# Pairing a minibinder with an oxidoreductase strand

Backbone hydrogen bonds can align two protein strands, but they say little about which side chains belong there. That is the chemical problem at this site, where a strand and neighbouring helices mix greasy and polar groups. The target is an NADP-dependent oxidoreductase domain-containing protein from leotiomyceta, and the binder has 73 residues. All structures and binding effects here are computed, not measured in a laboratory.

Target sequence: MPTIQGKEVGPIGLGLMGFTWRANPCSQEQAFETMRAALANGCNFWNGGEFYGPPEYNSLVLLERYFEKYPEDADKVLISIKGGINPKTYMSDASPENTRRSLDDSIAQLKGRKKLDLFEFGRRDQNVPMEETFKLIQEEYINTGKLGGISLSEVRAETIHEAVKYVKVEAVEVELSL

Starting binder: DDDDLKNKVVFVDIPMKLDGKEDKTVEIFFMPGLMEPGKEYTLTIDTSKFTLTVKAKRTGTTLTVTITLVIKN

Here is the predicted structure of the unmutated complex.
Amino acid sequence: MPTIQGKEVGPIGLGLMGFTWRANPCSQEQAFETMRAALANGCNFWNGGEFYGPPEYNSLVLLERYFEKYPEDADKVLISIKGGINPKTYMSDASPENTRRSLDDSIAQLKGRKKLDLFEFGRRDQNVPMEETFKLIQEEYINTGKLGGISLSEVRAETIHEAVKYVKVEAVEVELSL
Amino acid sequence: DDDDLKNKVVFVDIPMKLDGKEDKTVEIFFMPGLMEPGKEYTLTIDTSKFTLTVKAKRTGTTLTVTITLVIKN
Repeated sequence: MPTIQGKEVGPIGLGLMGFTWRANPCSQEQAFETMRAALANGCNFWNGGEFYGPPEYNSLVLLERYFEKYPEDADKVLISIKGGINPKTYMSDASPENTRRSLDDSIAQLKGRKKLDLFEFGRRDQNVPMEETFKLIQEEYINTGKLGGISLSEVRAETIHEAVKYVKVEAVEVELSL
Repeated sequence: DDDDLKNKVVFVDIPMKLDGKEDKTVEIFFMPGLMEPGKEYTLTIDTSKFTLTVKAKRTGTTLTVTITLVIKN
């Protein structure tokens, strides 16, 4: 069984965007039923986003409520949360201030019910040196135990090769167009 | 990316109609780097409103996926 962050993971994962980032989302009960059924069948890698939904019901709110109801599942599931987005512009913002804000807010919303396993960092913010951002994440969050690691989204191979100089990269998301 | 296939992720959105509303989705993703070539993997998500069955098999660099969705009353 392959592992990520020391946890055995199934090769098919669950995305959380569809549960909260909708005009008329399914009920929270239905979302939990889907998440429980997926986990029961080895689907234990879940991907969400800090801004996947309104502040009162985004991926992090959904996850906090899930693990409040089912705390026994927290050790079984690996979560990846997309962040590093400027809350005013909704564009990538890798500045130290926004990186800390995004990580701190994401961790805080989980209320200690679940460790943030992976922080997913999207398209490169060309205005901030990658070394600065990833060293910050490694030193302040990963080395301290607050975060397991990072994953990258919609990035070129050059960006991946640069990032691994400063931080362990656990996953790279690519978008499939149908 | 050359040798980091275990880190690659492919997302698929599965639209569905639940309780008469068509704007519902279940999102799944595949990590081909975690799949043993030639082995078929099956995920079944069975809820009160639907049953979703996903079969995936990696053959070399090809990922074959079969998705079956049955909506319940």

Each trial makes substitutions in the incumbent, the best binder so far. Substituted residues are always the binder's, and the residues they touch are the target's.

## The first two strands

Trial 1. Phe11, on the first strand, packs against the target's Asn47 and Glu173, and Phe50, on the fourth, against Thr34. What is the net effect of Phe11Ser + Phe50Thr?

Result: A large predicted loss in binding. Ser11 only grazes Glu173, and Thr50 has no steady partner. Removing two broad rings probably leaves too little surface buried, though their shares cannot be separated.

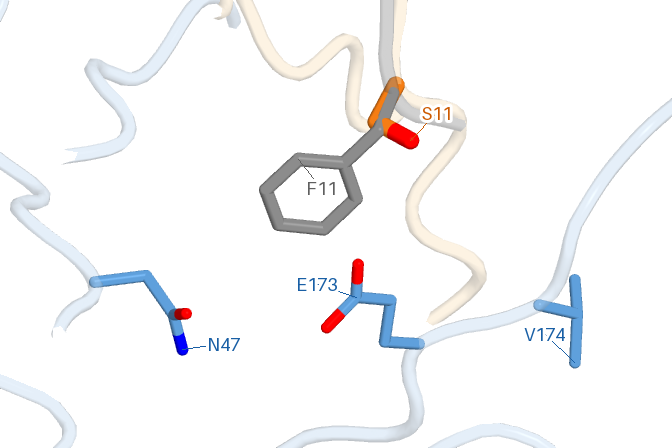
Phe11Ser near the target's Asn47, Glu173 and Val174, with the old side chain gray, the new one orange and target residues blue. In every panel, a dashed line is a polar contact in that particular model; some don't hold up in repeat predictions, and the text doesn't count them.

Trial 2. Phe29, on the second strand, bonds backbone to backbone with the target's Gly13 and packs on Leu14, Phe45 and Asn47. Asp1 and Asp46 just brush Ala157 and Ala37. Would Asp1Glu + Phe29His + Asp46Ser tighten or loosen the grip?

Result: Loosen it, by prediction. His29 keeps the backbone bond but loses Leu14 and Phe45, while the other substitutions add no contacts. A smaller, polar ring may suit those greasy partners poorly.

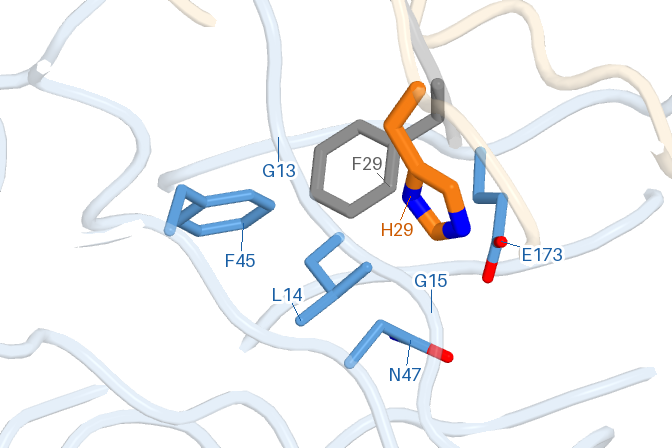
Phe29His among the target's Gly13, Leu14, Phe45 and Asn47.

Trial 3. Lys24 hydrogen-bonds to the backbone of the target's Asn24 and Pro25 and packs on Pro25 and Cys26. Pro15 has no steady contact. Before Pro15Asp + Lys24Met goes on the order sheet, does it hurt binding?

Result: No, it is predicted to help, and this design becomes the incumbent. Met24 packs on Phe19, Cys26, Gln30 and Thr34, while Asp15 barely reaches Arg22. A flexible, uncharged chain is probably easier to bury here than lysine, although replacing proline may also help the binder's strand.

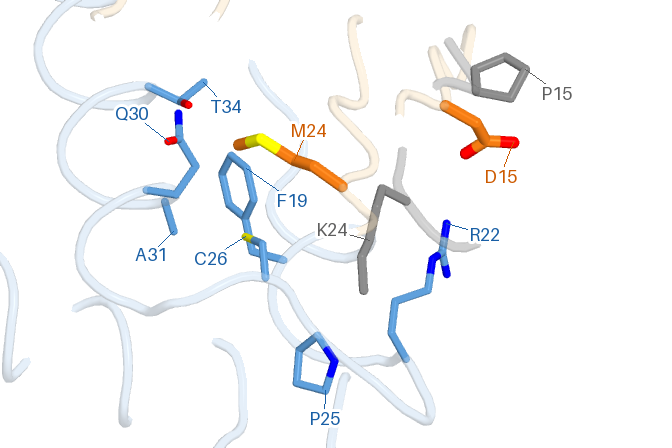
Lys24Met and Pro15Asp with the target's Phe19, Arg22, Cys26, Gln30 and Thr34.

## Around the target's Pro11 and its strand

Trial 4. Met31 pairs with the backbone of the target's Pro11 and packs on Pro11 and Phe45. Leu34, in the following loop, touches Pro2 and Pro11. Would Met31Phe + Leu34Phe disrupt binding?

Result: Yes, modelled binding is weaker. Phe31 keeps the same partners and Phe34 adds Ile4 and Val9. Elsewhere a salt bridge appears, while the binder's Thr25 loses its packing. The contacts give no clear explanation.

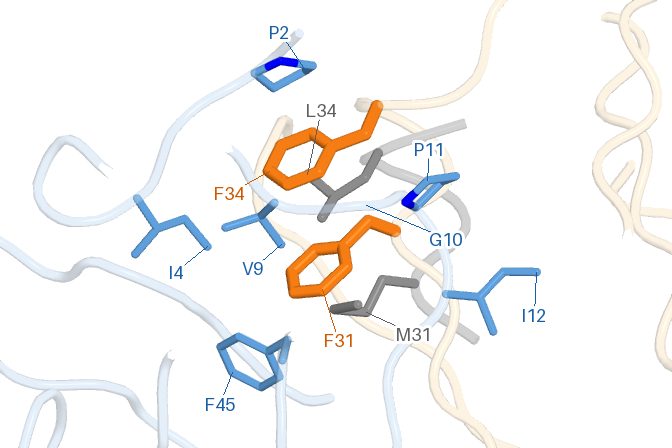
Met31Phe and Leu34Phe beside the target's Pro2, Ile4, Val9, Pro11 and Phe45.

Trial 5. Val26 rests on the target's Thr34, and Glu27 pairs with Gly15 and touches Met17. Leu43, on the third strand, packs on Ile12, Asn41 and Cys43. What is the expected outcome of Val26Gln + Glu27Gln + Leu43Glu?

Result: Probably diminished binding. Gln27 keeps its contacts, and Gln26 shifts to Leu14, Phe19 and the Gly15 backbone. Glu43 loses Asn41 and puts a charge beside Ile12 and Cys43, a plausible cost because burying a carboxylate strips away its water.

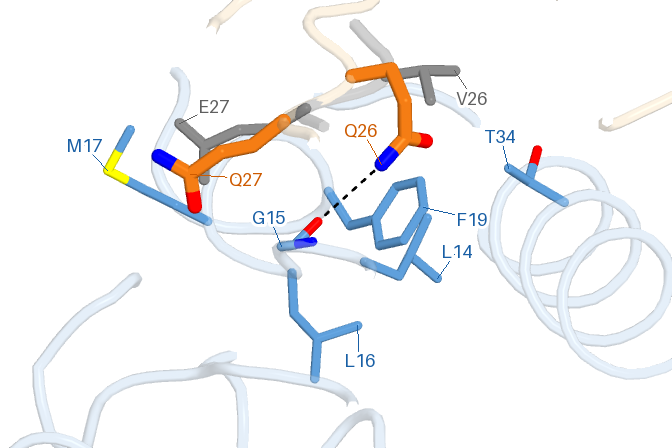
Glu27Gln and Val26Gln near the target's Leu14, Gly15, Met17, Phe19 and Thr34.

Trial 6. Leu34 lies against the target's Pro2 and Pro11, and Phe50 against Thr34. What is the net effect of Leu34Trp + Phe50Tyr?

Result: No net effect is predicted, so the incumbent stays. Trp34 adds Ile4, Val9 and Phe45, and Tyr50 trades packing for a hydrogen bond to Thr34. The loop seems to have room for a big ring without clearly profiting from it.

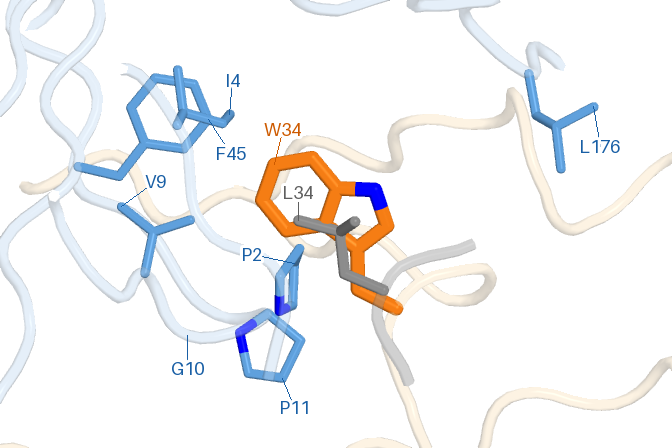
Leu34Trp with the target's Pro2, Ile4, Val9, Pro11 and Phe45.

Trial 7. Met31 sits on the target's Pro11 and Phe45, Thr44 bonds through its backbone to Asn41, and Arg58 has no steady partner. Would Met31Ile + Thr44Asn + Arg58Lys tighten or loosen the grip?

Result: It is predicted to loosen. All three positions keep their contact patterns, but the binder's Glu22 loses the target's Cys26 and Ser27. Branched isoleucine might fit less comfortably than methionine, but the cause is unresolved.

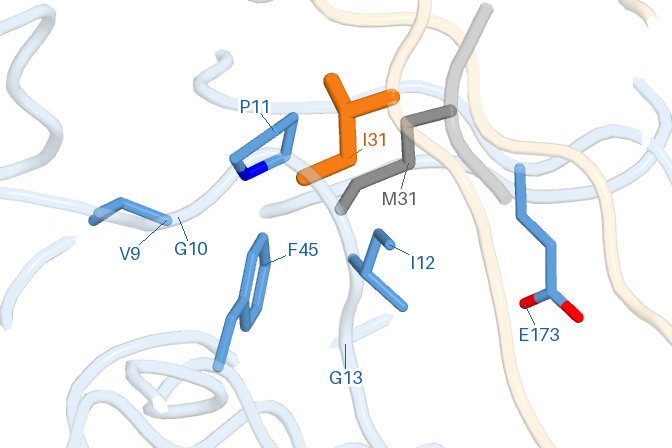
Met31Ile beside the target's Pro11, Gly13 and Phe45.

Trial 8. Phe30 and Leu43 both pack on the target's Ile12, with Leu43 also touching Asn41 and Cys43; Arg58 has no steady contact. Would Phe30Glu + Leu43Ile + Arg58Lys hurt binding?

Result: Yes, predicted binding suffers. Glu30 only skims Pro11 and Ile12, and Ile43 loses Asn41. As in trial 5, Ile12 gets an acidic neighbour in place of a hydrophobic one, which it probably disfavors.

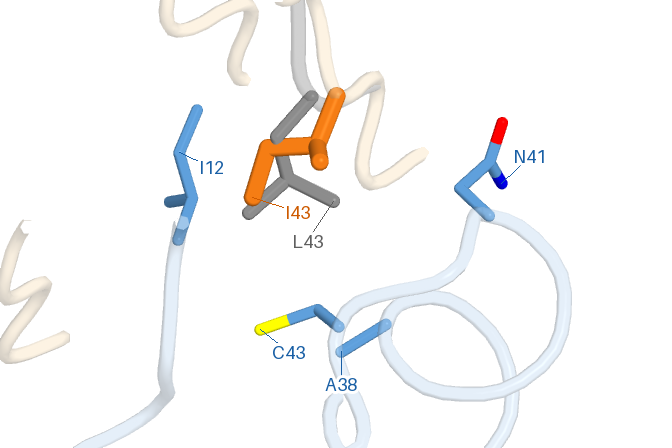
Leu43Ile near the target's Ile12, Ala38, Asn41 and Cys43.

## The binder's loops and second strand

Trial 9. Leu5, Asn7 and Gly60 sit in loops, none with a steady target contact in the incumbent. Would Leu5Ala + Asn7Gln + Gly60Val disrupt binding?

Result: No, it enhances predicted binding and becomes the new incumbent. Gln7 brushes the target's Val172, and the other two still make no steady contact. So little change at the interface does not explain the gain; an effect on the binder's own shape is possible.

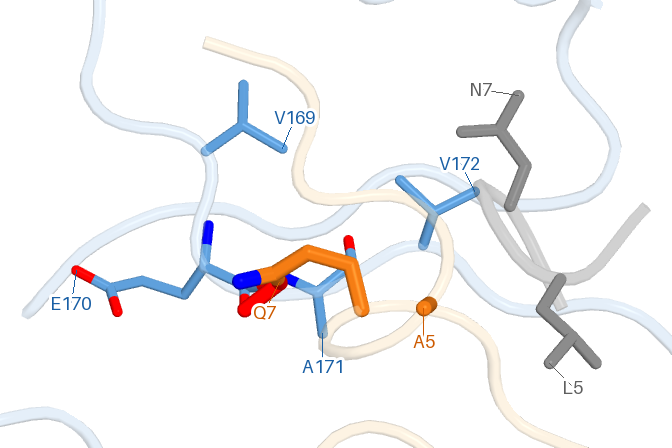
Asn7Gln and Leu5Ala near the target's Ala171 and Val172, with the old binder laid onto the new pose.

Trial 10. Phe29 now covers the target's Gly13, Leu14, Gly15, Phe45 and Asn47, while Met31 covers Pro11 and Phe45. What is the expected outcome of Phe29Leu + Met31Phe?

Result: Binding is expected to weaken. Both backbone bonds survive, but Leu29 no longer reaches Gly15 or Asn47. Its shorter reach may be responsible, though Phe31 also figures in the predicted loss of trial 4.

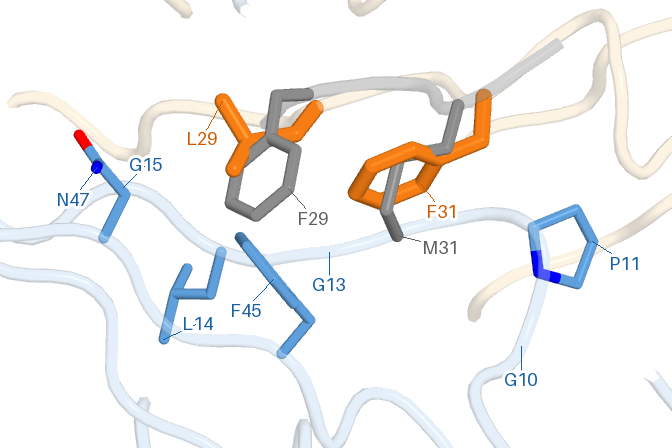
Phe29Leu and Met31Phe with the target's Pro11, Gly13, Gly15, Phe45 and Asn47.

Trial 11. Gln7 grazes the target's Val172, and Phe29 spans the Gly13 strand, Phe45 and Asn47. What is the net effect of Gln7Gly + Phe29Met?

Result: Essentially none is predicted, and the incumbent stands. Gly7 still grazes Val172. Met29 gives up Leu14 and Gly15 but holds both Phe45 and Asn47, which neither histidine nor leucine does. Length and hydrophobicity may matter more here than aromaticity.

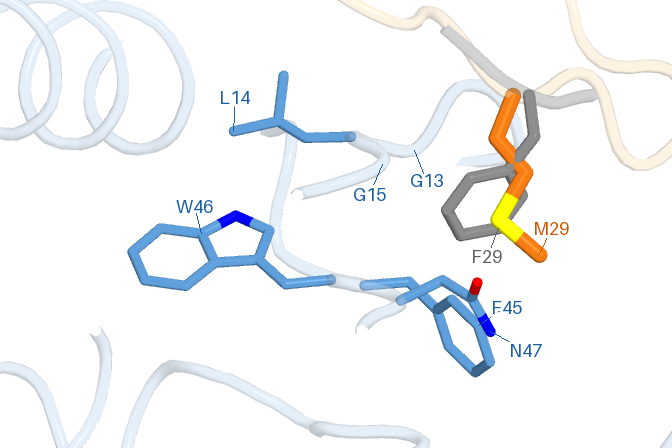
Phe29Met among the target's Gly13, Leu14, Phe45 and Asn47.

Trial 12. Gln7 lightly touches the target's Val172, and Asp23 lightly touches Asn24 and Cys26. Met31 packs on Pro11 and Phe45. Would Gln7Asn + Asp23Pro + Met31Phe tighten or loosen the grip?

Result: Loosen it greatly, in the prediction. Only the faint Val172 contact disappears, which hardly accounts for the drop. Proline lacks a backbone NH and may distort the second strand, and Phe31 is again a suspect.

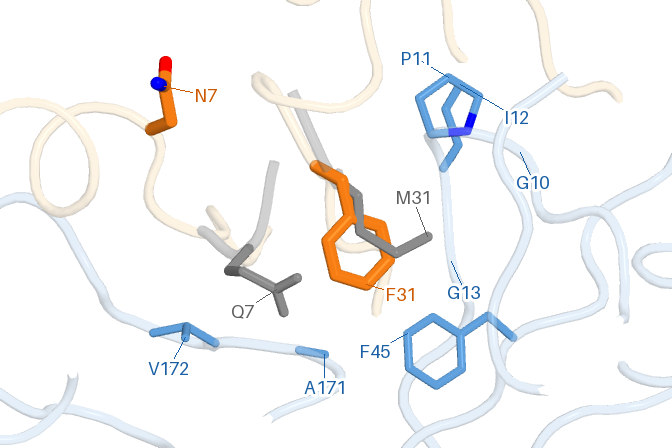
Met31Phe and Gln7Asn with the target's Pro11, Phe45, Ala171 and Val172.

Trial 13. Phe29 bridges the target's Phe45 and Asn47, Met35 touches Pro11, and Ile45 packs on the helix at Thr34, Ala37 and Ala38. Does Phe29Val + Met35Val + Ile45Leu hurt binding?

Result: Yes, predicted binding suffers badly. Val29 loses Gly15 and Asn47, Leu45 loses Thr34, and Val35 keeps Pro11. Valine appears too short for position 29, and thinner packing on the helix may add to the cost.

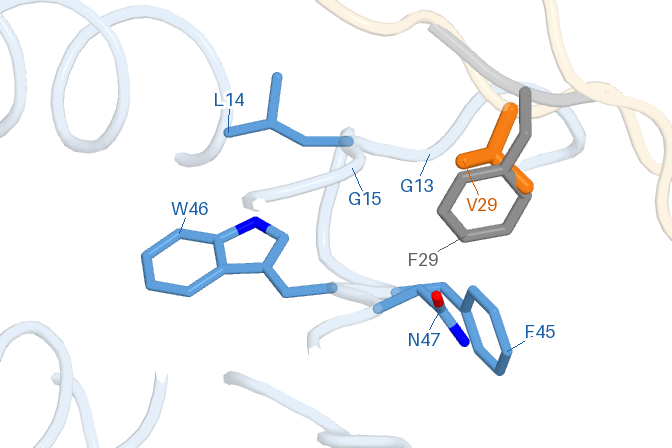
Phe29Val near the target's Gly13, Gly15, Phe45 and Asn47.

Trial 14. Leu18, on the first strand, packs on the target's Gln30, while Ile28, on the second, skims Ile12, Gly13 and Leu14. Would Leu18Ile + Ile28Trp disrupt binding?

Result: Yes, the modelled grip weakens. Ile18 loses Gln30 and only brushes Cys26. Trp28 packs on Ile12, Leu14 and Cys43, but its neighbours Glu27 and Phe29 lose the target's Met17 and Gly15, respectively. The bulky ring may nudge the paired strands out of their fit.

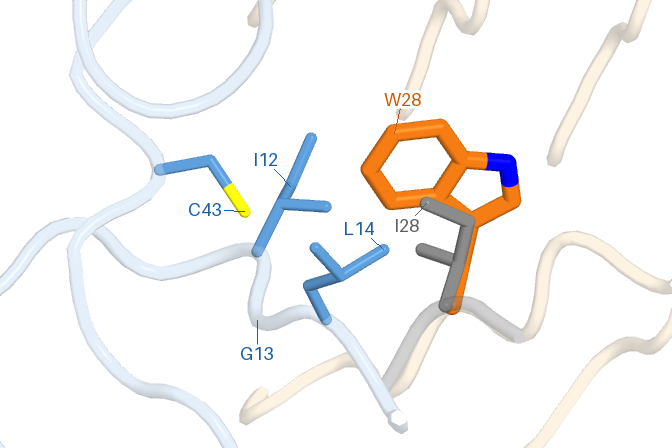
Ile28Trp against the target's Ile12, Gly13, Leu14 and Cys43.

## The target's N-terminal stretch

Trial 15. Asp23 barely meets the target's Asn24 and Cys26, and Leu34 rests on Pro2 and Pro11. What is the expected outcome of Asp23Asn + Leu34Tyr?

Result: Probably unchanged binding, so neither substitution is kept. Asn23 remains peripheral, and Tyr34 adds Ile4 and Val9. As with tryptophan, the extra surface seems to be tolerated without reward.

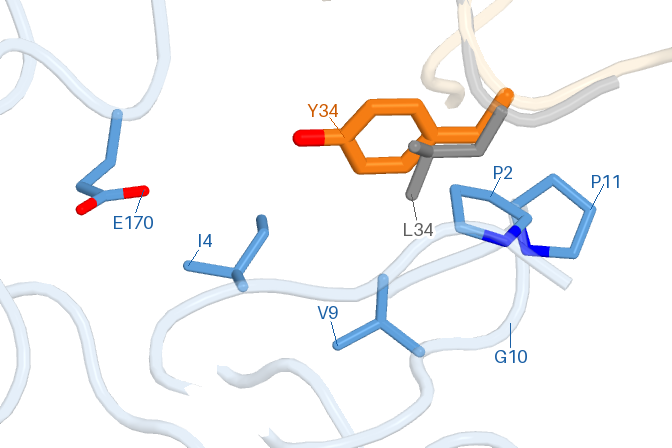
Leu34Tyr beside the target's Pro2, Ile4, Val9 and Pro11.

Trial 16. Lys8 packs on the target's Val174, and Leu34 on Pro2 and Pro11. Ile67, on the fifth strand, has no steady contact. What is the net effect of Lys8Ala + Leu34Ile + Ile67Leu?

Result: A predicted net loss. Ile34 keeps both prolines and Leu67 stays out of contact, but Ala8 barely reaches Val174. Losing lysine's long hydrocarbon stem may matter, as could a change in the binder's own packing.

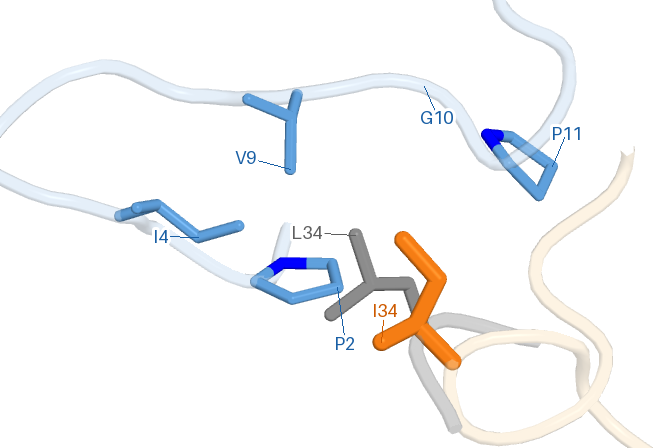
Leu34Ile with the target's Pro2, Ile4, Val9 and Pro11.

## The whole interface

The best design comes from trial 9 and carries Leu5Ala + Asn7Gln + Pro15Asp + Lys24Met + Gly60Val. It is predicted to bind far better than the start, with a confidently modelled interface.

Final binder: DDDDAKQKVVFVDIDMKLDGKEDMTVEIFFMPGLMEPGKEYTLTIDTSKFTLTVKAKRTVTTLTVTITLVIKN

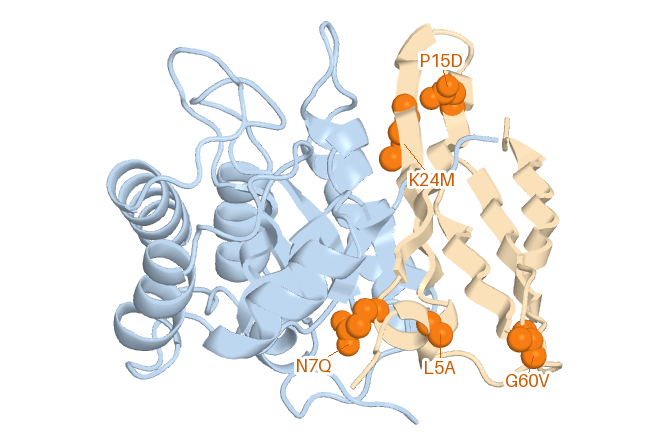
The final complex, with the target pale blue, the binder pale orange and side chains that differ from the start as orange spheres.

The predicted interface rests on strand pairing. The binder's Glu27, Phe29 and Met31 bond to the backbone of the target's Gly15, Gly13 and Pro11, and the binder's Val9 pairs with the target's Val172 and Val174.

Because substitutions come in groups, preferences at single positions are inferences. The predictions favor a long hydrophobic side chain at binder position 29, phenylalanine or methionine, that reaches the target's Phe45 and Asn47. They favor methionine at 24, against the target's Phe19 and nearby helix, and keeping methionine at 31, where every design with a replacement fares worse. They also favor retaining the binder's Phe30 and Leu43 over the target's Ile12, Ile45 on the helix, Lys8 and Phe11 near the target's C-terminal end, and a ring at 50. Binder position 34 can accept tryptophan or tyrosine without evident gain.

The predictions weigh against acids beside the target's Ile12, short or polar side chains at binder position 29, and possibly tryptophan at 28 or proline at 23. They give no reason to add bulk merely to touch more of the target.